Changing a Binder Against Bacteroidota Phosphopantetheine Adenylyltransferase

The surface this binder covers is a greasy strip with charged edges. The target is phosphopantetheine adenylyltransferase from Bacteroidota, an enzyme of coenzyme A synthesis, and the chain shown may be only one domain of it. Every structure and every binding effect described here is computed, and none has been measured in a laboratory.

Target sequence: MKIIGVFPGSFDPFTKGHENIVNRFLPLFDTIYIGVGGNTSKKYMYTLESRIQHIKSIYAKEPTIVVEEYEGLTVDYCKSKKAQYLLRGLRNTTDFNYEKSIALMNKELANIETLFLMTDAELSHLSSTIIREIAKSNGDITAFVTNYSELIIQ

Starting binder sequence: SFRLDDMYIVMSRNGESVQIFLKEKRGNVTAELIVGDEVFDLEARGKKILKKLEKALKKLLKKSKNKSRRRLIRRAIDVVRMLQRAADKADND

Predicted complex (target, then binder):
Amino acid sequence: MKIIGVFPGSFDPFTKGHENIVNRFLPLFDTIYIGVGGNTSKKYMYTLESRIQHIKSIYAKEPTIVVEEYEGLTVDYCKSKKAQYLLRGLRNTTDFNYEKSIALMNKELANIETLFLMTDAELSHLSSTIIREIAKSNGDITAFVTNYSELIIQ
Amino acid sequence: SFRLDDMYIVMSRNGESVQIFLKEKRGNVTAELIVGDEVFDLEARGKKILKKLEKALKKLLKKSKNKSRRRLIRRAIDVVRMLQRAADKADND
């Protein structure tokens, strides 16, 4: 049986923190779907197409990784891919208690379990929101975002 | 290569939970296993911690009567076996 995981997010942008988490999950799975979704009522800084191509460029030589757009509920996406595991990253132990509460409420994922990994300490402060603020102020984000030039502002 | 440090496995259903926290320091790995209110601390060199975890989970499975807890313990054993396979691959590479 293939071991399949889903790592979902808006990834606006995909950060070195996200990269750290995905890379640590790689040895556990036959396939990891990086699902790029979004709330249609939210305004994203980067175009959907560029967010997908950005992540694809990072994992171009990694056959374990499949990068896709998805719509609707994350649980339905997981089911469509026959994924057994939902993958989440944590920045610290405080986030763990919050994320555990969310996992406990997710009763509709009957055959899907959530796995958590802590980001490396030096990456624990990265967030897409903060990175977008830096980029909007013409700051340099190359330290936080691999292949940042693939991203296209809407 | 493959690391067991800061790997947290959390499973819950119907008020039951199984949690495993792995920490690695200089080749020594500690695992905190939490099943409901019970806490078990395990320690071993490197990937040997995974065999200890599996043994502990199998013992807990035999004594557990709660259906949801038993299901979660079985899922935890599955994840420990995934980690064993990944660790074995890393040693052979």

The middle of the site is an exposed target strand, E113 to M118, rich in nonpolar residues. Around it lie the target's P27, L28, F29, Y85, L90 and F96. Charge sits at the margins: R24 and D120 on one side, E113 on the other.

The starting binder, a 93-residue minibinder, lays its first strand along that target strand, and the backbones of binder D6 and Y8 hydrogen-bond with those of target M118 and F116. Binder V10 rests against target F96 and F116. The binder's second helix adds V79, M82, L83 and A86, which cover target Y85, L28 and P27, among others. In the loop before the strand, binder F2 sits on target P27 and L28, while binder R3 forms a salt bridge with target D120. This design is the first current lead.

The first mutant carries V79->I, on the second helix. It shows a predicted loss, so the lead stays. In the lead, binder V79 touches target Y85 and L115; the isoleucine keeps Y85 but loses L115. The pocket probably has little use for the extra bulk, even though the side chain remains nonpolar.

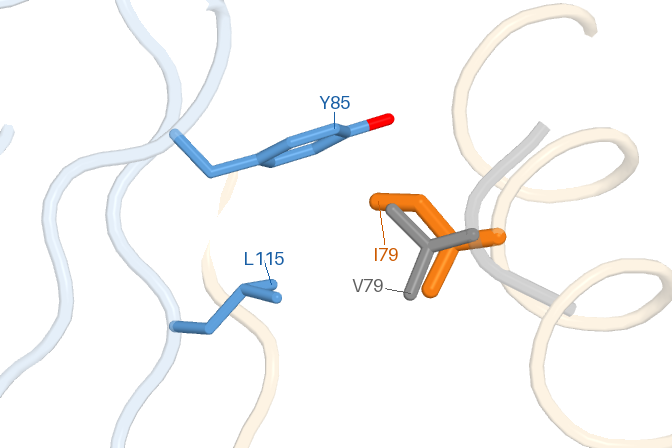
Close-up of V79->I near the target's Y85 and L115, with the old side chain in gray, the new one in orange and the target's residues in blue. Throughout, dashed lines are the polar contacts of just the one model drawn; a bond that most other predictions lack is treated as absent in the text.

The next mutant combines M7->A + R71->F. The predicted loss is large, and the lead is unchanged. Binder M7, on the first strand, covers target L117, while binder R71, on the second helix, only grazes target N111. The mutant's placement is too uncertain for its new contacts to be read. Alanine offers less nonpolar surface to L117, which may matter, but the two changes cannot be separated.

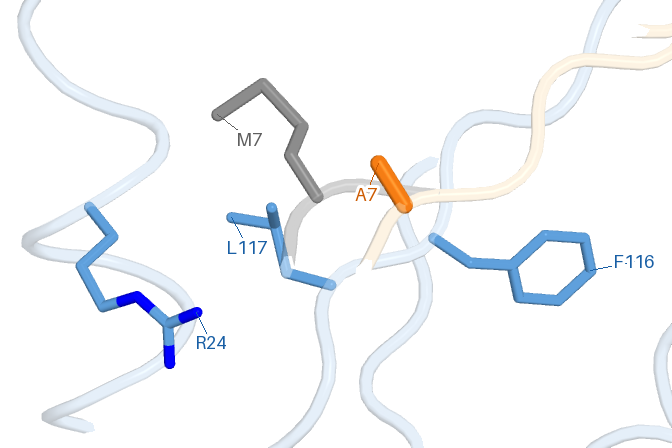
Close-up of M7->A near the target's R24, F116 and L117.

The next mutant pairs R3->M + Y8->M. Its modelled interaction becomes much weaker, and the lead stays. Binder R3 bridges to target D120, with target R24 also close by. Binder Y8 lies against target L90, F116 and M118. No dependable pose remains after the changes. Methionine cannot replace the arginine's charge, a likely problem beside D120, though this pair alone doesn't show which change does the harm.

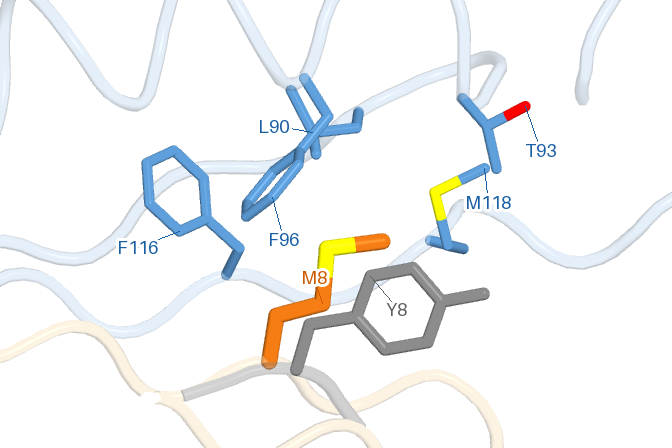
Close-up of Y8->M near the target's L90, T93, F96, F116 and M118.

The next mutant has R3->M alone. Again there is a large predicted loss, and the current lead holds. The single change is therefore enough to cause a severe loss, while the effect of Y8->M stays unknown. The model cannot place this mutant reliably either. The simplest inference is that the salt bridge to target D120 is worth more than the repulsion from nearby target R24 costs.

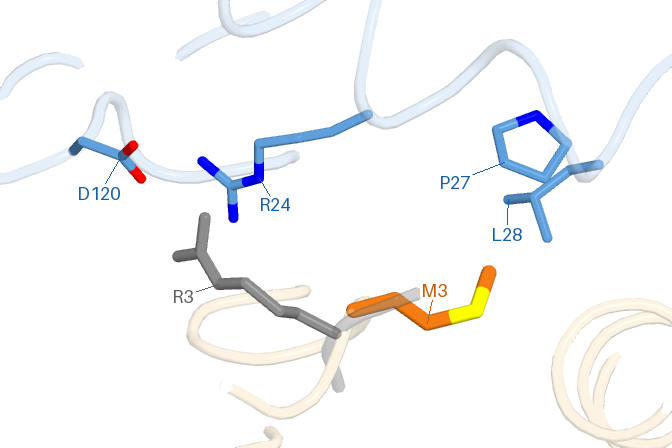
Close-up of R3->M near the target's R24, P27, L28 and D120.

The next mutant carries V10->T, in the middle of the first strand. A large predicted loss follows, and the lead is kept. Binder V10 sits against two target aromatics, F96 and F116. Threonine is close to valine in size but brings a hydroxyl group, so polarity is the likelier fault. With no trustworthy pose, the new contacts cannot confirm this.

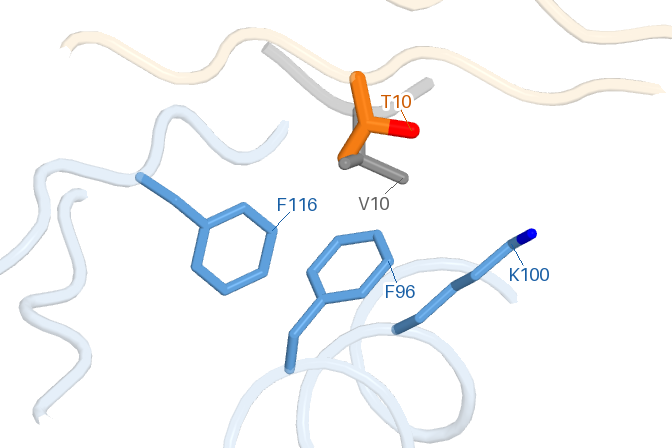
Close-up of V10->T near the target's F96, K100 and F116.

The next mutant joins F2->E + F21->Y. The modelled interaction gets far weaker, leaving the lead in place. Binder F2 covers target P27 and L28, and binder F21, on the second strand, touches target F96. The mutant's own pose is unreliable. A charged glutamate is a poor match for proline and leucine, which may explain much of the loss, but F21->Y could contribute too.

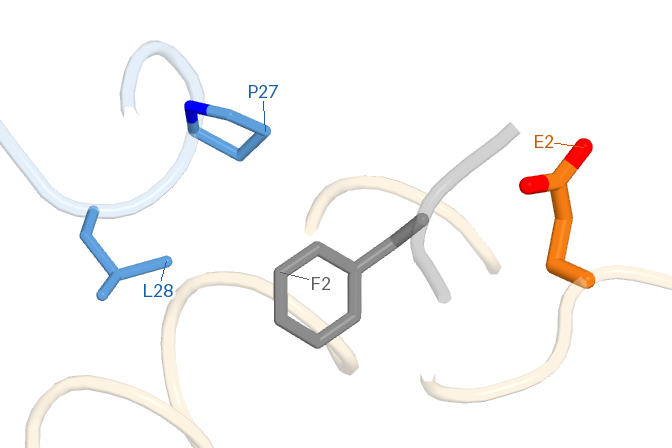
Close-up of F2->E near the target's P27 and L28, with the mutant laid onto the earlier design's pose.

The next mutant brings together L4->M + R13->L. It gives a predicted loss, and the lead remains. Binder L4 has only a marginal contact with target R24, and methionine there has no lasting one. Binder R13 touches target A110, and its side chain hydrogen-bonds to that residue's backbone. Leucine cannot make such a bond and merely skirts target K107 and E108. That is a plausible cause, though L4->M is not ruled out.

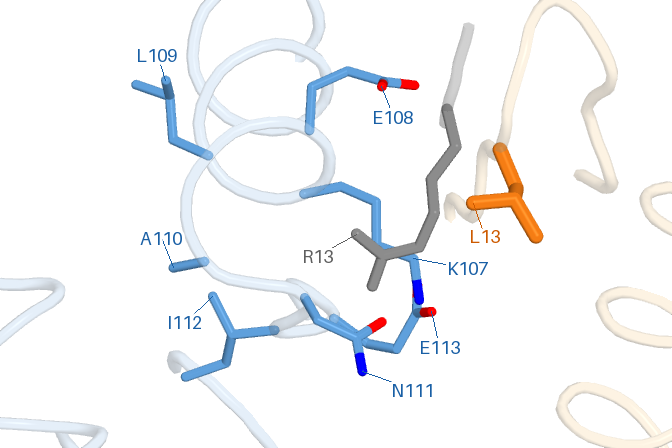
Close-up of R13->L near the target's K107, E108, L109, A110, N111, I112 and E113.

The next mutant has R3->G. The predicted loss is large, and the lead does not move. Glycine removes the whole side chain, and with it any chance of a salt bridge from this position to target D120. The pose is once more too uncertain to interpret. Methionine and glycine differ greatly in size, yet both fail here in the model, which points to the missing charge.

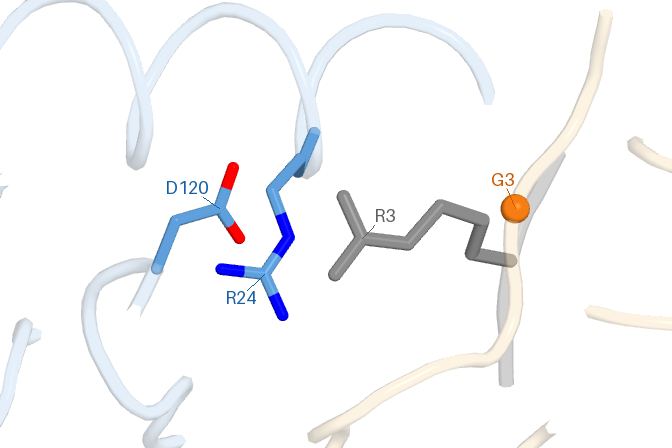
Close-up of R3->G near the target's R24 and D120.

The next mutant combines I9->V + R13->K. The modelled interaction gets weaker, so the lead stays as it is. Valine at binder position 9 still rests on target L115, as isoleucine does. Lysine at position 13 loses the bond to the backbone of target A110 and comes only loosely near K107 and E108. Keeping a positive charge is apparently not enough to preserve arginine's contacts, although I9->V may share the blame.

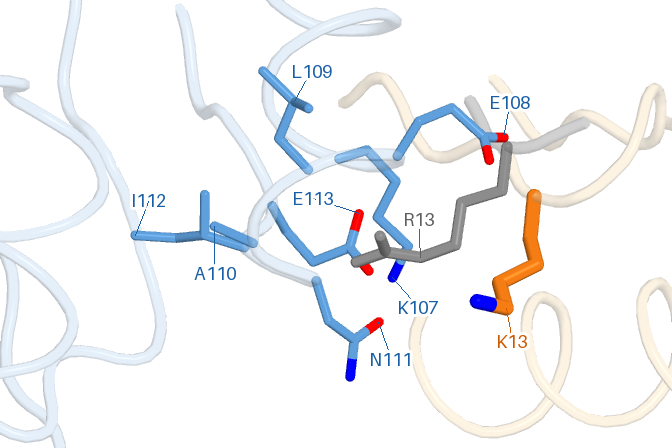
Close-up of R13->K near the target's K107, E108, L109, A110, N111, I112 and E113.

The next mutant pairs F21->H + L83->M. Here there is a predicted gain, and this mutant becomes the current lead. Histidine at binder position 21 gives up the contact with target F96 and finds no stable replacement. Methionine at position 83, on the second helix, keeps leucine's place against target L28. The contacts do not explain the gain, and neither change can be credited alone.

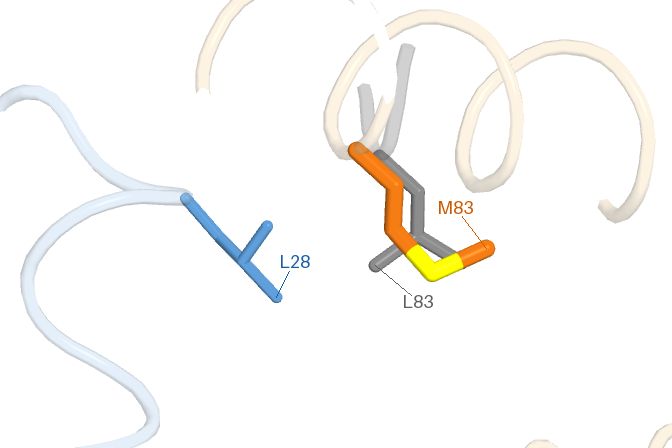
Close-up of L83->M near the target's L28.

The next mutant, built on that new lead, joins R13->P + R75->L. The prediction is essentially unchanged, and the lead is retained. In this lead, binder R13 only brushes target K107, while binder R75 forms a salt bridge with target E113. Proline now touches target N111 and E113, and leucine touches E113 without the salt bridge. The whole pose also shifts: binder D6 gains a salt bridge with target R24, while D5 loses its backbone bond to that residue. Gains and losses may simply offset each other.

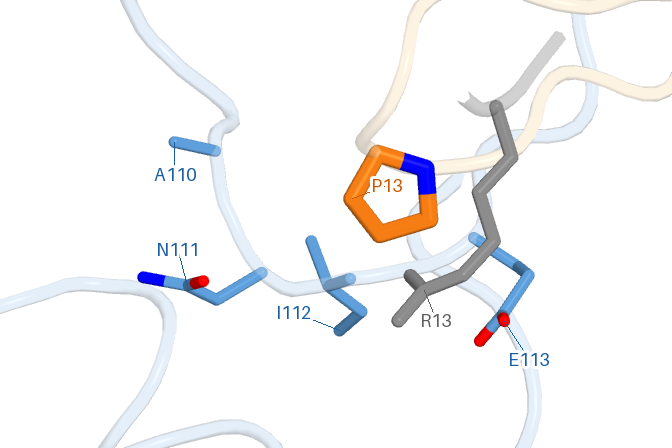
Close-up of R13->P near the target's A110, N111, I112 and E113, with the old binder laid onto the new pose.

The next mutant carries L72->W, on the second helix. It brings a predicted loss, and the lead stands. Binder L72 hardly reaches target E113, whereas tryptophan makes fuller contact with it. Elsewhere, binder R3 loses its contact with target R24, and binder Y8 loses target F116. The large ring probably costs more in these neighbouring contacts than it earns beside a charged glutamate.

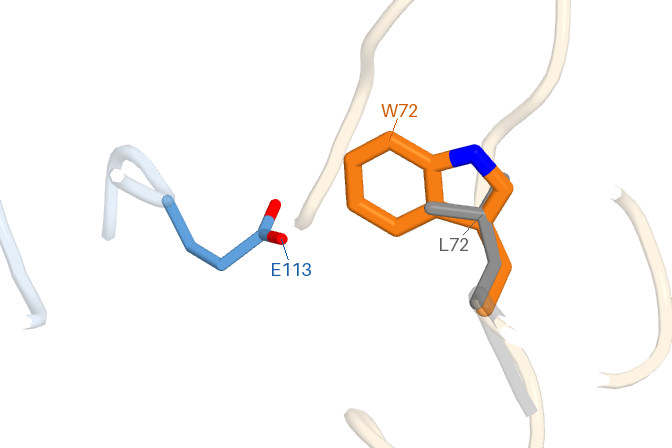
Close-up of L72->W near the target's E113.

The next mutant combines V10->E + V79->L. The predicted loss is large, and the lead is not replaced. Binder V10 still faces target F96 and F116, and binder V79 touches target Y85. No pose can be trusted after the changes. A negative charge suits two aromatic neighbours badly, in keeping with the loss seen for threonine at position 10, but V79->L may add to the damage.

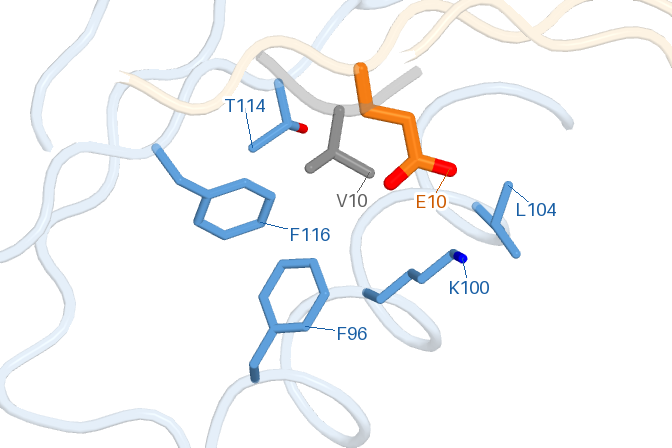
Close-up of V10->E near the target's F96, K100, L104, T114 and F116.

The next mutant has V10->A. It shows a predicted gain and becomes the current lead. Alanine still touches target F96, and its backbone now pairs with that of target F116. The backbone of binder Y8 likewise pairs with that of M118, although Y8 stops touching F116. A small nonpolar side chain seems to suit this spot, perhaps by leaving room for the strands to pair.

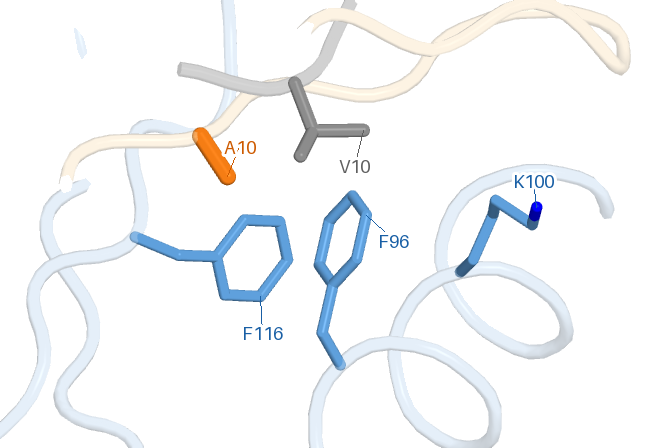
Close-up of V10->A near the target's F96, K100 and F116.

The next mutant carries Y8->R. The modelled interaction weakens, and the lead is kept. Binder Y8 touches target T93 and M118 and shares a backbone hydrogen bond with M118. Arginine keeps only the side-chain contact with M118. A charged side chain is probably a weaker partner than an aromatic one on this largely nonpolar stretch.

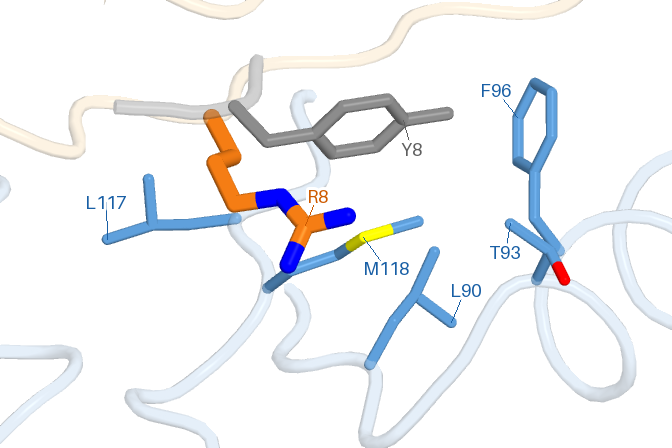
Close-up of Y8->R near the target's L90, T93, F96, L117 and M118.

The next mutant joins D6->N + R69->Q. There is a predicted gain, and it takes over as the current lead. Binder D6 has a slight contact with target R24; asparagine adds light contacts with M118, T119, D120 and A121. The backbone of binder R3 also gains a hydrogen bond to R24. Removing a negative charge near target D120 may help. Position 69 has no stable target contact before or after, but its share remains unknown.

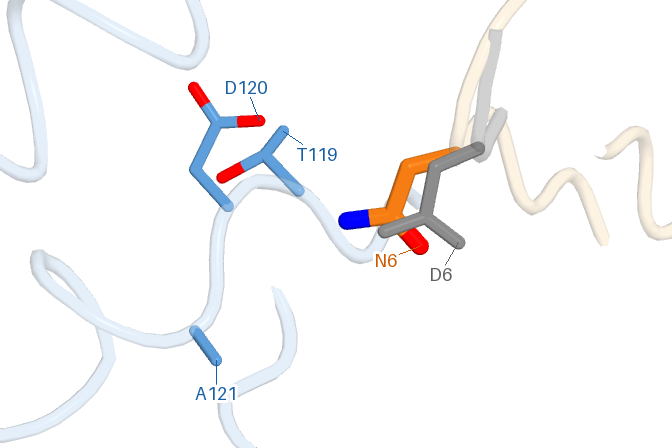
Close-up of D6->N near the target's T119, D120 and A121.

The next mutant has M83->W, on the second helix. The predicted loss is large, and the lead stays. Tryptophan still covers target L28, just as methionine does. However, the backbone bonds from binder R3 to target R24 and from binder Y8 to target M118 disappear, and binder I9 leaves L117. New contacts at binder A10 and R13 do not make up for this. The ring's size is the likely problem.

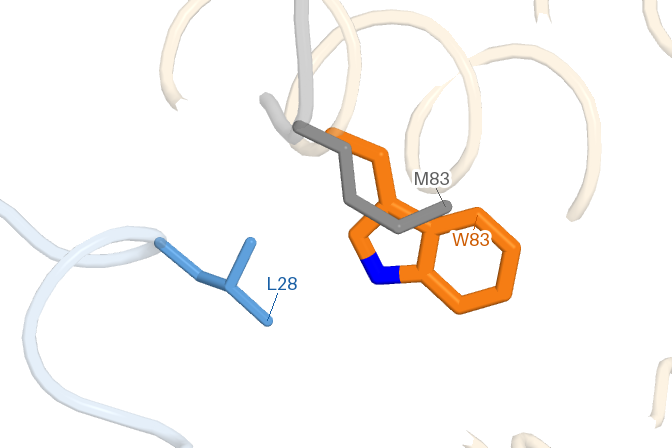
Close-up of M83->W near the target's L28.

The overall best design is therefore the lead carrying D6->N, V10->A, F21->H, R69->Q and L83->M, with a large predicted gain over the starting binder.

Final binder sequence: SFRLDNMYIAMSRNGESVQIHLKEKRGNVTAELIVGDEVFDLEARGKKILKKLEKALKKLLKKSKNKSQRRLIRRAIDVVRMMQRAADKADND

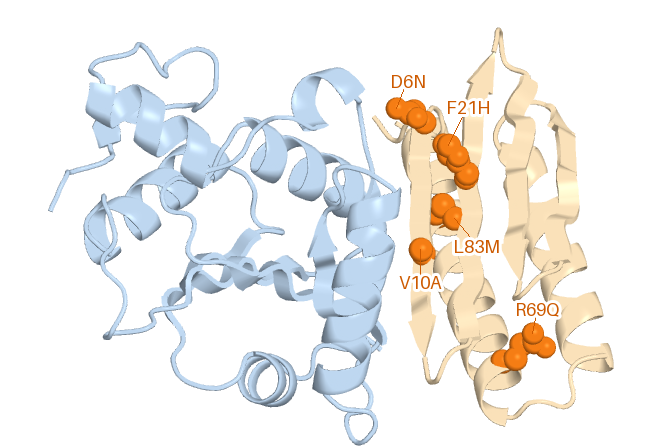
The whole final complex, with the target in pale blue, the binder in pale orange and the side chains that differ from the start as orange spheres.

What this target wants, according to the predictions, is a nonpolar centre with well-placed charge at its edges. The clearest position is binder R3: both replacements tested alone, methionine and glycine, bring large predicted losses, so the predictions favor keeping arginine opposite target D120. At position 10, facing target F96, they favor small, nonpolar alanine over valine and disfavor threonine; glutamate also fares badly, though only alongside another change.

Along the rest of the strand, tyrosine is favored over arginine at position 8. On the helix, valine is favored over isoleucine at position 79, and methionine over tryptophan at position 83, against target L28. Tryptophan at position 72 is also best avoided: more contact in one place can cost contacts elsewhere.

Other lessons are less certain because changes came together. A nonpolar side chain at position 2 makes sense over target P27 and L28, and asparagine at position 6 and histidine at position 21 both belong to mutants with predicted gains. Near target E113, the final model has salt bridges from binder R13, R71 and R75, which suits a negative residue, yet replacing R13 and R75 together in an earlier lead changed little. Those arginines are reasonable to keep, but not proven essential.